Side-chain replacements in a minibinder against an archaeal PadR family regulator

A tyrosine projects from a helix in the middle of the site studied here, on an archaeal PadR family transcriptional regulator. Beside it lie threonines, a leucine and another tyrosine, with arginines and lysines around the edges. The binder is a 71-residue, three-helix miniprotein. All structures and binding changes described here come from a computational model that evaluates predicted interfaces, and none is measured.

Target sequence: MPIERLKKKTREELLWPYLLKLLLIEPAYAYELRKKVNENFGWKPPLTTSYTVLYRLERKEYITGTWEKEKGRPRKYYQITDKGEDLLKEGRSYFKDLQEKLFEDLDQLI

Starting binder sequence: PRRSRRRRRARALFDSFKSLLRAINDYLKRNGDDDDAEDAFEYLFGTLRLLARGDDDLGELFESFLESLEE

Here is the predicted structure of the unmutated complex.
Amino acid sequence: MPIERLKKKTREELLWPYLLKLLLIEPAYAYELRKKVNENFGWKPPLTTSYTVLYRLERKEYITGTWEKEKGRPRKYYQITDKGEDLLKEGRSYFKDLQEKLFEDLDQLI
Amino acid sequence: PRRSRRRRRARALFDSFKSLLRAINDYLKRNGDDDDAEDAFEYLFGTLRLLARGDDDLGELFESFLESLEE
């Protein structure tokens, strides 16, 4: 179904903007982010996808991570970088342009 | 030679941790949320990442493995 593929393409397969947005609000532990996506955006990312996207974001320096002790356990703690903020701005511009071109005049044409 | 033997040992260790991570991922898919299993997932993921650091071949294997897990 095209609409279900759209949801998948803009949620699970486009997880990085959700994670960058949450980390822009405040730094967070990796294990907290799936719950935070659900609380703020209404869908829960798969576990593997979440850690994979975080790994790739850190590797490309859009976020930085440190191992911190939380309740005696080492946990990965993330912060967004200036490069990550710029990426989020680029994503916003892309989606704003796409929305305008695809949908802004829809009601006038149907 | 010796560098080939070291690579084969590193590869074998990587493959063992990869198998464990896949098993935990499968367990979580079947059984739902489990805090202890998710903790294990996080630490094993970090271990694979550490093993892959500085080794281009293991880095590529790690990326391919992650794609296989994402369905």

The central tyrosine is the target's Tyr55, and the binder faces it with helices 2 and 3. Each trial makes one replacement in the template, meaning the best design so far, and is compared with that template.

1. Glu67 to Asp, in binder helix 3, is predicted to be advantageous. The glutamate only grazes the target's Arg56, whereas the shorter aspartate forms a salt bridge with it, as the binder's Glu70 gives up its own. The shorter side chain may place the charge better, although contacts also shift along helices 1 and 2. Asp67 enters the template.

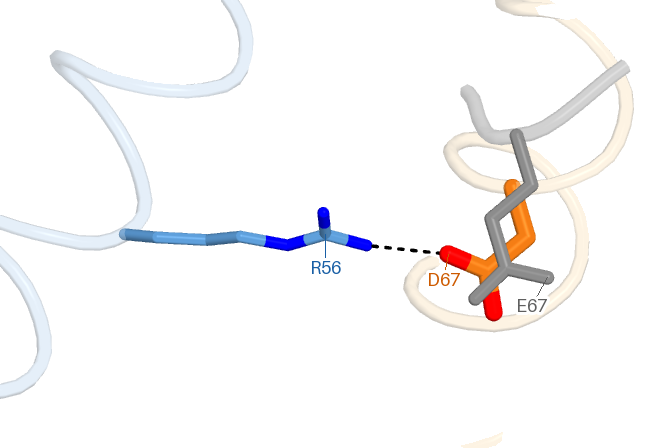
Glu67 to Asp near the target's Arg56, with the old side chain in gray, the new one in orange and target residues in blue. Dashes in these pictures mark polar contacts in a single prediction; the text counts only contacts that most of the models share.

2. Leu50 to Tyr, in binder helix 2, is predicted to be tolerated, with essentially no gain or loss. Neither side chain makes a lasting contact with the target, so the added ring and hydroxyl apparently find no partner. The template keeps Leu50.

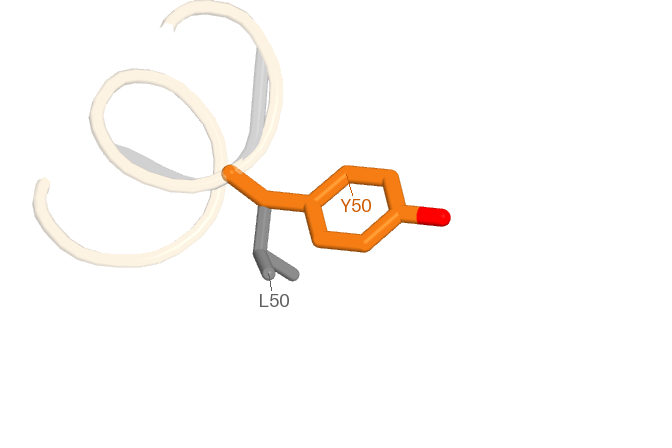
Leu50 to Tyr, with no target residue near enough to be drawn.

3. For Glu63 to Ile, in binder helix 3, the predicted effect is negative. The glutamate forms salt bridges with the target's Arg56 and Arg59, which isoleucine merely brushes. A hydrocarbon side chain cannot offset their positive charge, and this probably accounts for the loss. The replacement is dropped.

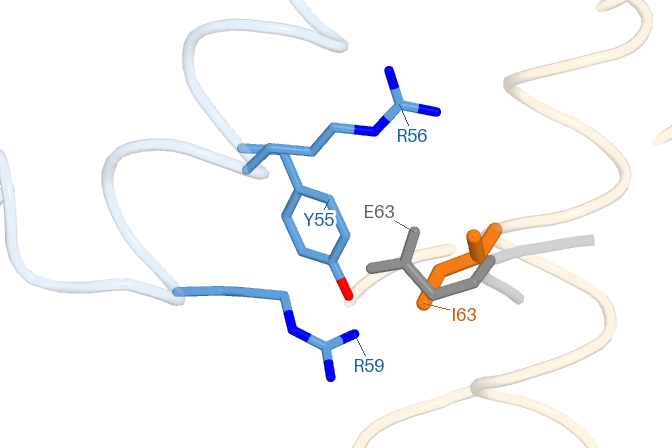
Glu63 to Ile, with the target's Tyr55, Arg56 and Arg59.

4. Glu63 to Asp, at the same position, is expected to give a stronger binder. Aspartate retains the salt bridges to the target's Arg56 and Arg59, and its backbone now hydrogen-bonds to Arg56. Together with the isoleucine result, this suggests that the position needs negative charge and benefits from holding it close to the helix. Asp63 joins Asp67 in the template.

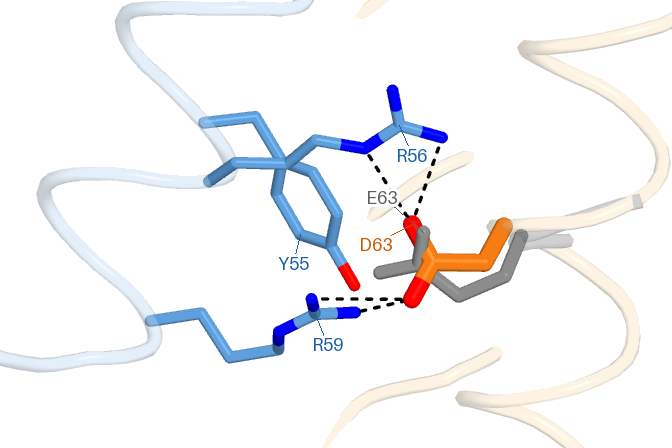
Glu63 to Asp, with the target's Tyr55, Arg56 and Arg59.

5. Leu66 to Val, in binder helix 3, is predicted to be damaging. Both side chains rest against the target's Thr52 and Tyr55, but in the variant the binder's Asp63 loses its hold on Arg56 and makes new contacts with Tyr55 and Arg59. Valine is shorter and branches next to the backbone, so it may seat the helix differently. Leu66 stays.

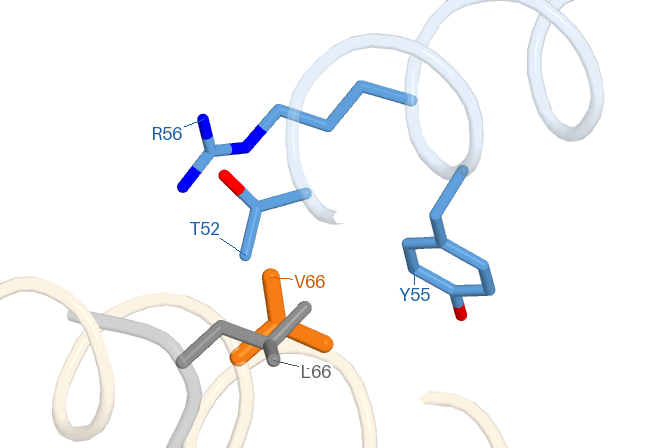
Leu66 to Val, with the target's Thr52, Tyr55 and Arg56.

6. With Glu42 to Ile, in binder helix 2, the design is expected to be a weaker binder. The glutamate lies against the target's Tyr51 and Trp67 and hydrogen-bonds to the backbone of Lys76, linking the target's helix and strands. Isoleucine keeps only the Tyr51 contact. The position appears to need both reach and a polar tip, and the template is unchanged.

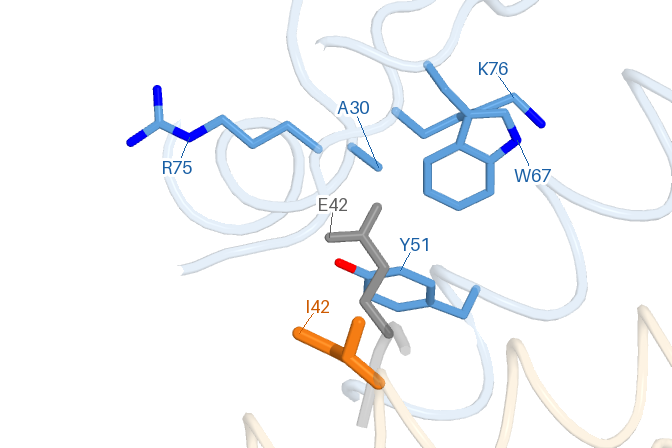
Glu42 to Ile, with the target's Tyr51, Trp67, Arg75 and Lys76.

7. Glu38 to Ile, earlier in binder helix 2, has a negative predicted effect. The glutamate's stem touches the target's Tyr31 and Leu47, while its carboxylate pairs with Arg34 and accepts a hydrogen bond from Tyr51. Isoleucine preserves just the contact with Leu47. The binder's Asp33 takes up a salt bridge with Arg34, apparently without making good the loss. Glu38 is retained.

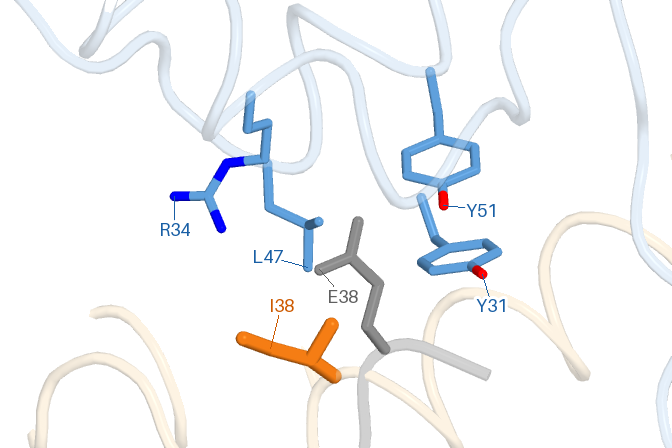
Glu38 to Ile, with the target's Tyr31, Arg34, Leu47 and Tyr51.

8. Glu70 to His, at the end of binder helix 3, is expected to weaken binding. Like glutamate, histidine sits against the target's Thr48 and Thr49 and hydrogen-bonds to Thr52, so the local contacts do not explain the result. Removing negative charge near a basic surface may matter, as may the loss of helix 2 contacts with the target's Trp67. The template keeps Glu70.

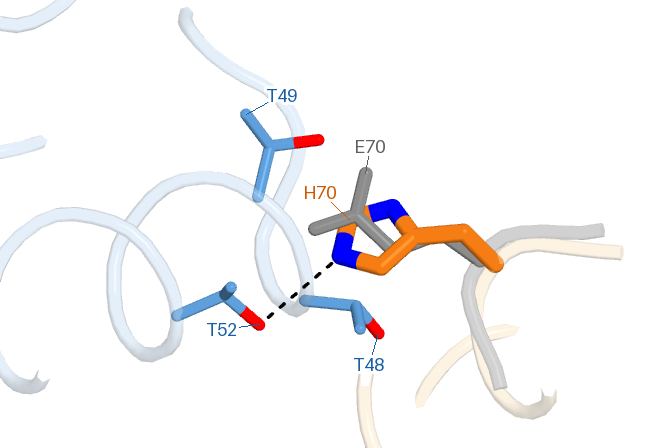
Glu70 to His, with the target's Thr48, Thr49 and Thr52.

9. The prediction for Leu69 to Arg, in binder helix 3, is that it is damaging. Leucine covers the target's Thr48, whereas arginine finds no stable partner, and the binder's Asp63 also loses its bonds to Arg56. A long, positively charged side chain seems a poor match for a small uncharged patch on a site already rich in arginine. Leu69 remains.

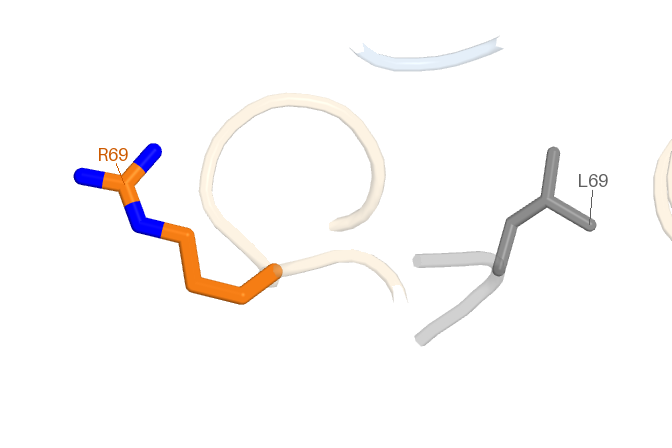
Leu69 to Arg, with the old binder laid onto the new pose and no target residue close enough to be drawn.

10. Phe45 to Ser, in the middle of binder helix 2, is predicted to be severely damaging. The phenyl ring nestles among the target's Tyr51, Thr52 and Tyr55. With serine the model cannot place the binder reliably, so no new contacts can be described. A small polar side chain presumably leaves the center of the interface unfilled. Phe45 is kept.

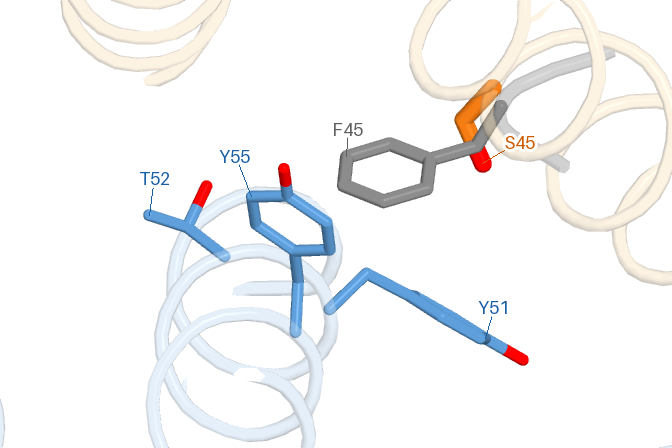
Phe45 to Ser, with the target's Tyr51, Thr52 and Tyr55.

11. Glu38 to Thr, in binder helix 2, is expected to yield a weaker binder. Threonine, like isoleucine, touches only the target's Leu47 and gives up the interactions with Tyr31, Arg34 and Tyr51. Since a hydroxyl does not rescue the position, glutamate's length and charge probably matter more than polarity alone. The replacement is not adopted.

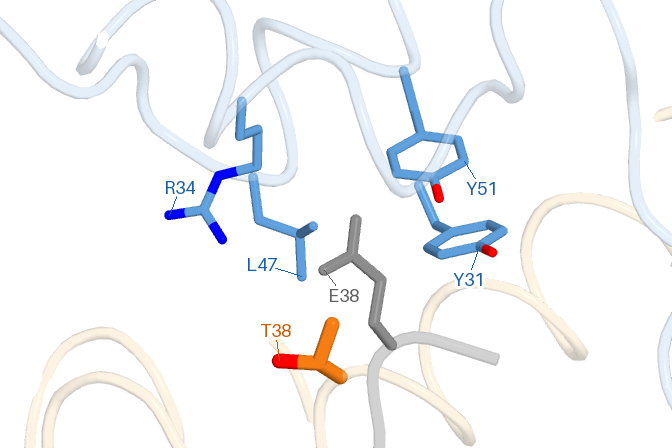
Glu38 to Thr, with the target's Tyr31, Arg34, Leu47 and Tyr51.

12. For Asn25 to Ala, in binder helix 1, the predicted effect is negative. Asparagine leans on the target's Leu47, while alanine makes only a glancing contact with Thr48. The binder's Glu38 also comes away from Tyr31 and Leu47, suggesting that asparagine helps to fill this edge of the interface. Asn25 stays in the template.

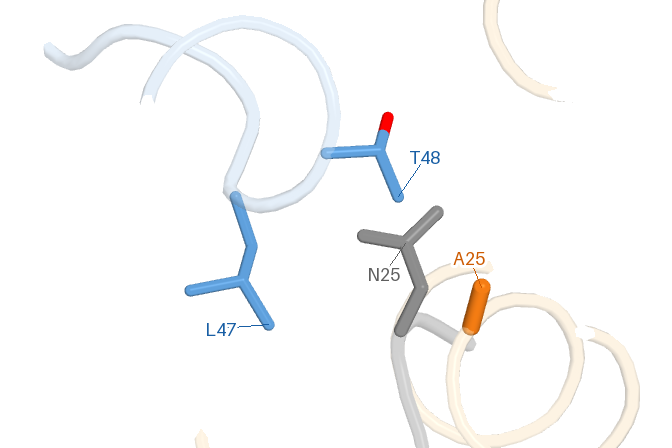
Asn25 to Ala, with the target's Leu47 and Thr48.

13. Phe41 to Leu, in binder helix 2, is expected to produce a much weaker binder. Phenylalanine spans the target's Leu47, Thr48 and Tyr51, whereas leucine misses Thr48. Contacts rearrange elsewhere, and the binder's Glu38 loses its salt bridge to Arg34. Hydrophobicity alone seems insufficient here, and the broad, flat ring probably helps to set the binder's position. Phe41 is retained.

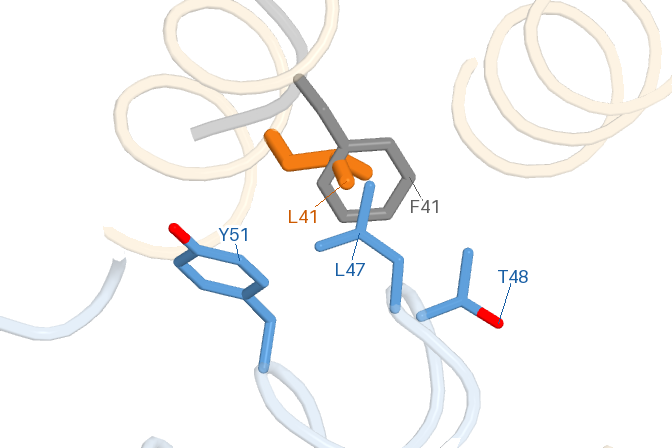
Phe41 to Leu, with the target's Leu47, Thr48 and Tyr51.

14. Gly46 to Asp, in binder helix 2, has a positive predicted effect. Glycine makes no persistent contact, while aspartate reaches the target's Trp67. Nearby, the binder's Glu42 gains salt bridges with Arg73 and Arg75, and the backbone of Asp39 hydrogen-bonds to Arg73, although contacts with Tyr31 and Leu47 diminish. Aspartate forms no salt bridge itself, so the benefit may come from the added surface and closer engagement of the target's basic strands. Asp46 is carried forward with Asp63 and Asp67.

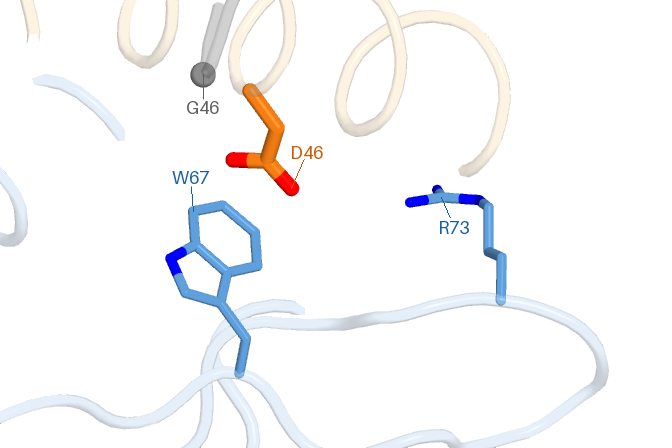
Gly46 to Asp, with the target's Trp67 and Arg73.

15. Arg49 to Gln, in binder helix 2, is predicted to be damaging. Arginine stretches across the target's Tyr55, Trp67 and Lys76, forms a salt bridge with Glu58 and hydrogen-bonds to Tyr78. Glutamine keeps the contacts with Tyr55 and Trp67 and trades the like-charge approach to Lys76 for a hydrogen bond, but loses Glu58 and Tyr78. Those interactions seem to be worth more than relief from the repulsion. Arg49 remains.

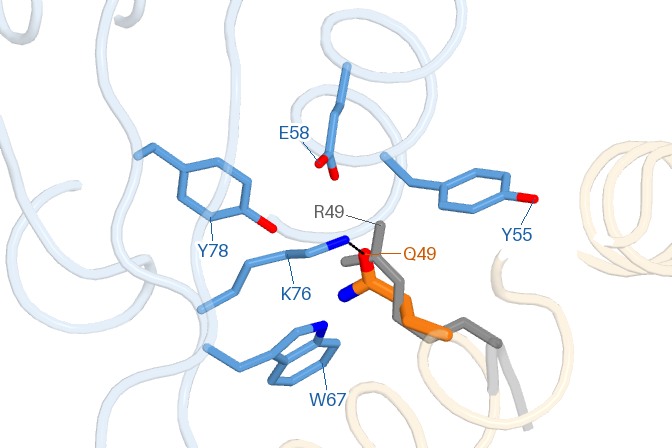
Arg49 to Gln, with the target's Tyr55, Glu58, Trp67, Lys76 and Tyr78.

16. With Leu66 to Tyr, in binder helix 3, the predicted effect is strongly negative. Tyrosine still meets the target's Tyr55 but loses leucine's contact with Thr52. The binder's Asp63 separates from Arg56, and the backbone of its Gly59 from the target's Arg59. The bulky ring may displace helix 3. As the smaller valine also fares worse, leucine's size and shape appear to suit this space, and it is kept.

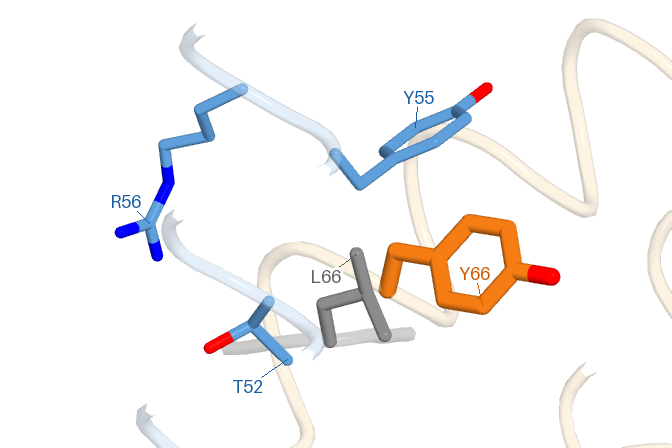
Leu66 to Tyr, with the target's Thr52, Tyr55 and Arg56.

17. Phe45 to Val, in binder helix 2, is expected to give a far weaker binder. The ring's contacts with the target's Tyr51 and Tyr55 disappear, and valine establishes none in their place. Hydrogen bonds from the binder's backbone to the target's Arg56, Arg59 and Arg73 are lost as well. Taken with serine, this implies that a small side chain, polar or not, cannot bridge the tyrosines. The template is unchanged.

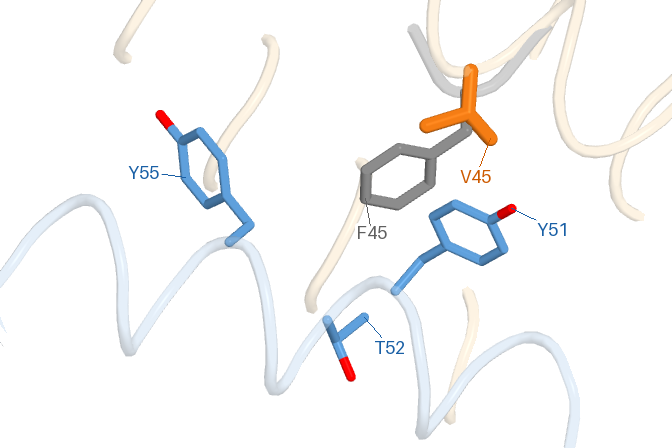
Phe45 to Val, with the target's Tyr51, Thr52 and Tyr55.

The best design overall is that of trial 14, which combines Gly46 to Asp, Glu63 to Asp and Glu67 to Asp. It is expected to be a much stronger binder than the starting design, and its interface is predicted with confidence.

Final binder sequence: PRRSRRRRRARALFDSFKSLLRAINDYLKRNGDDDDAEDAFEYLFDTLRLLARGDDDLGELFDSFLDSLEE

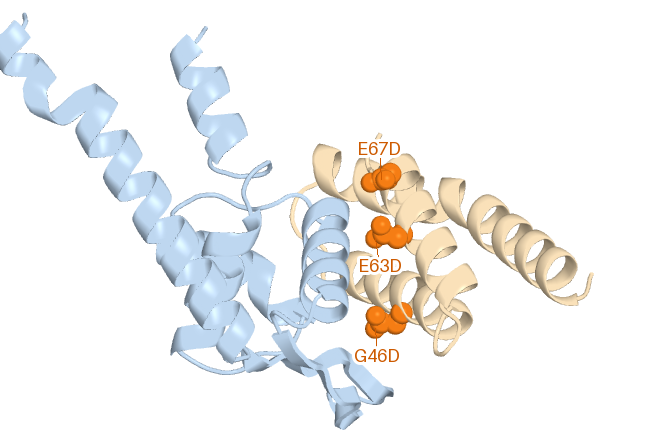
The whole final complex, with the target in pale blue, the binder in pale orange and the side chains that differ from the start as orange spheres.

For this target, the predictions favor an aromatic core with a largely acidic rim. The binder's Phe41 and Phe45 cover the target's Leu47, Thr48, Tyr51 and Tyr55, and every smaller side chain tried there carries a large predicted cost. Beside them, leucine is preferred at binder position 66, against the target's Thr52 and Tyr55, and at position 69, against Thr48.

On the rim, the predictions favor short aspartates at binder positions 63 and 67, facing the target's Arg56 and Arg59, and at position 46, beside Trp67. Glutamates suit positions 38 and 42, where they reach the target's Arg34, Arg73 and Arg75, and position 70, by the threonines. The binder's Arg49 is a useful exception to the acidic pattern because it pairs with the target's Glu58. Asparagine is preferred to alanine at position 25, although it has no steady contact in the final model. The changes to avoid are shrinking either core phenylalanine, altering the bulk at position 66, putting arginine at position 69, and exchanging the charged rim residues for uncharged ones.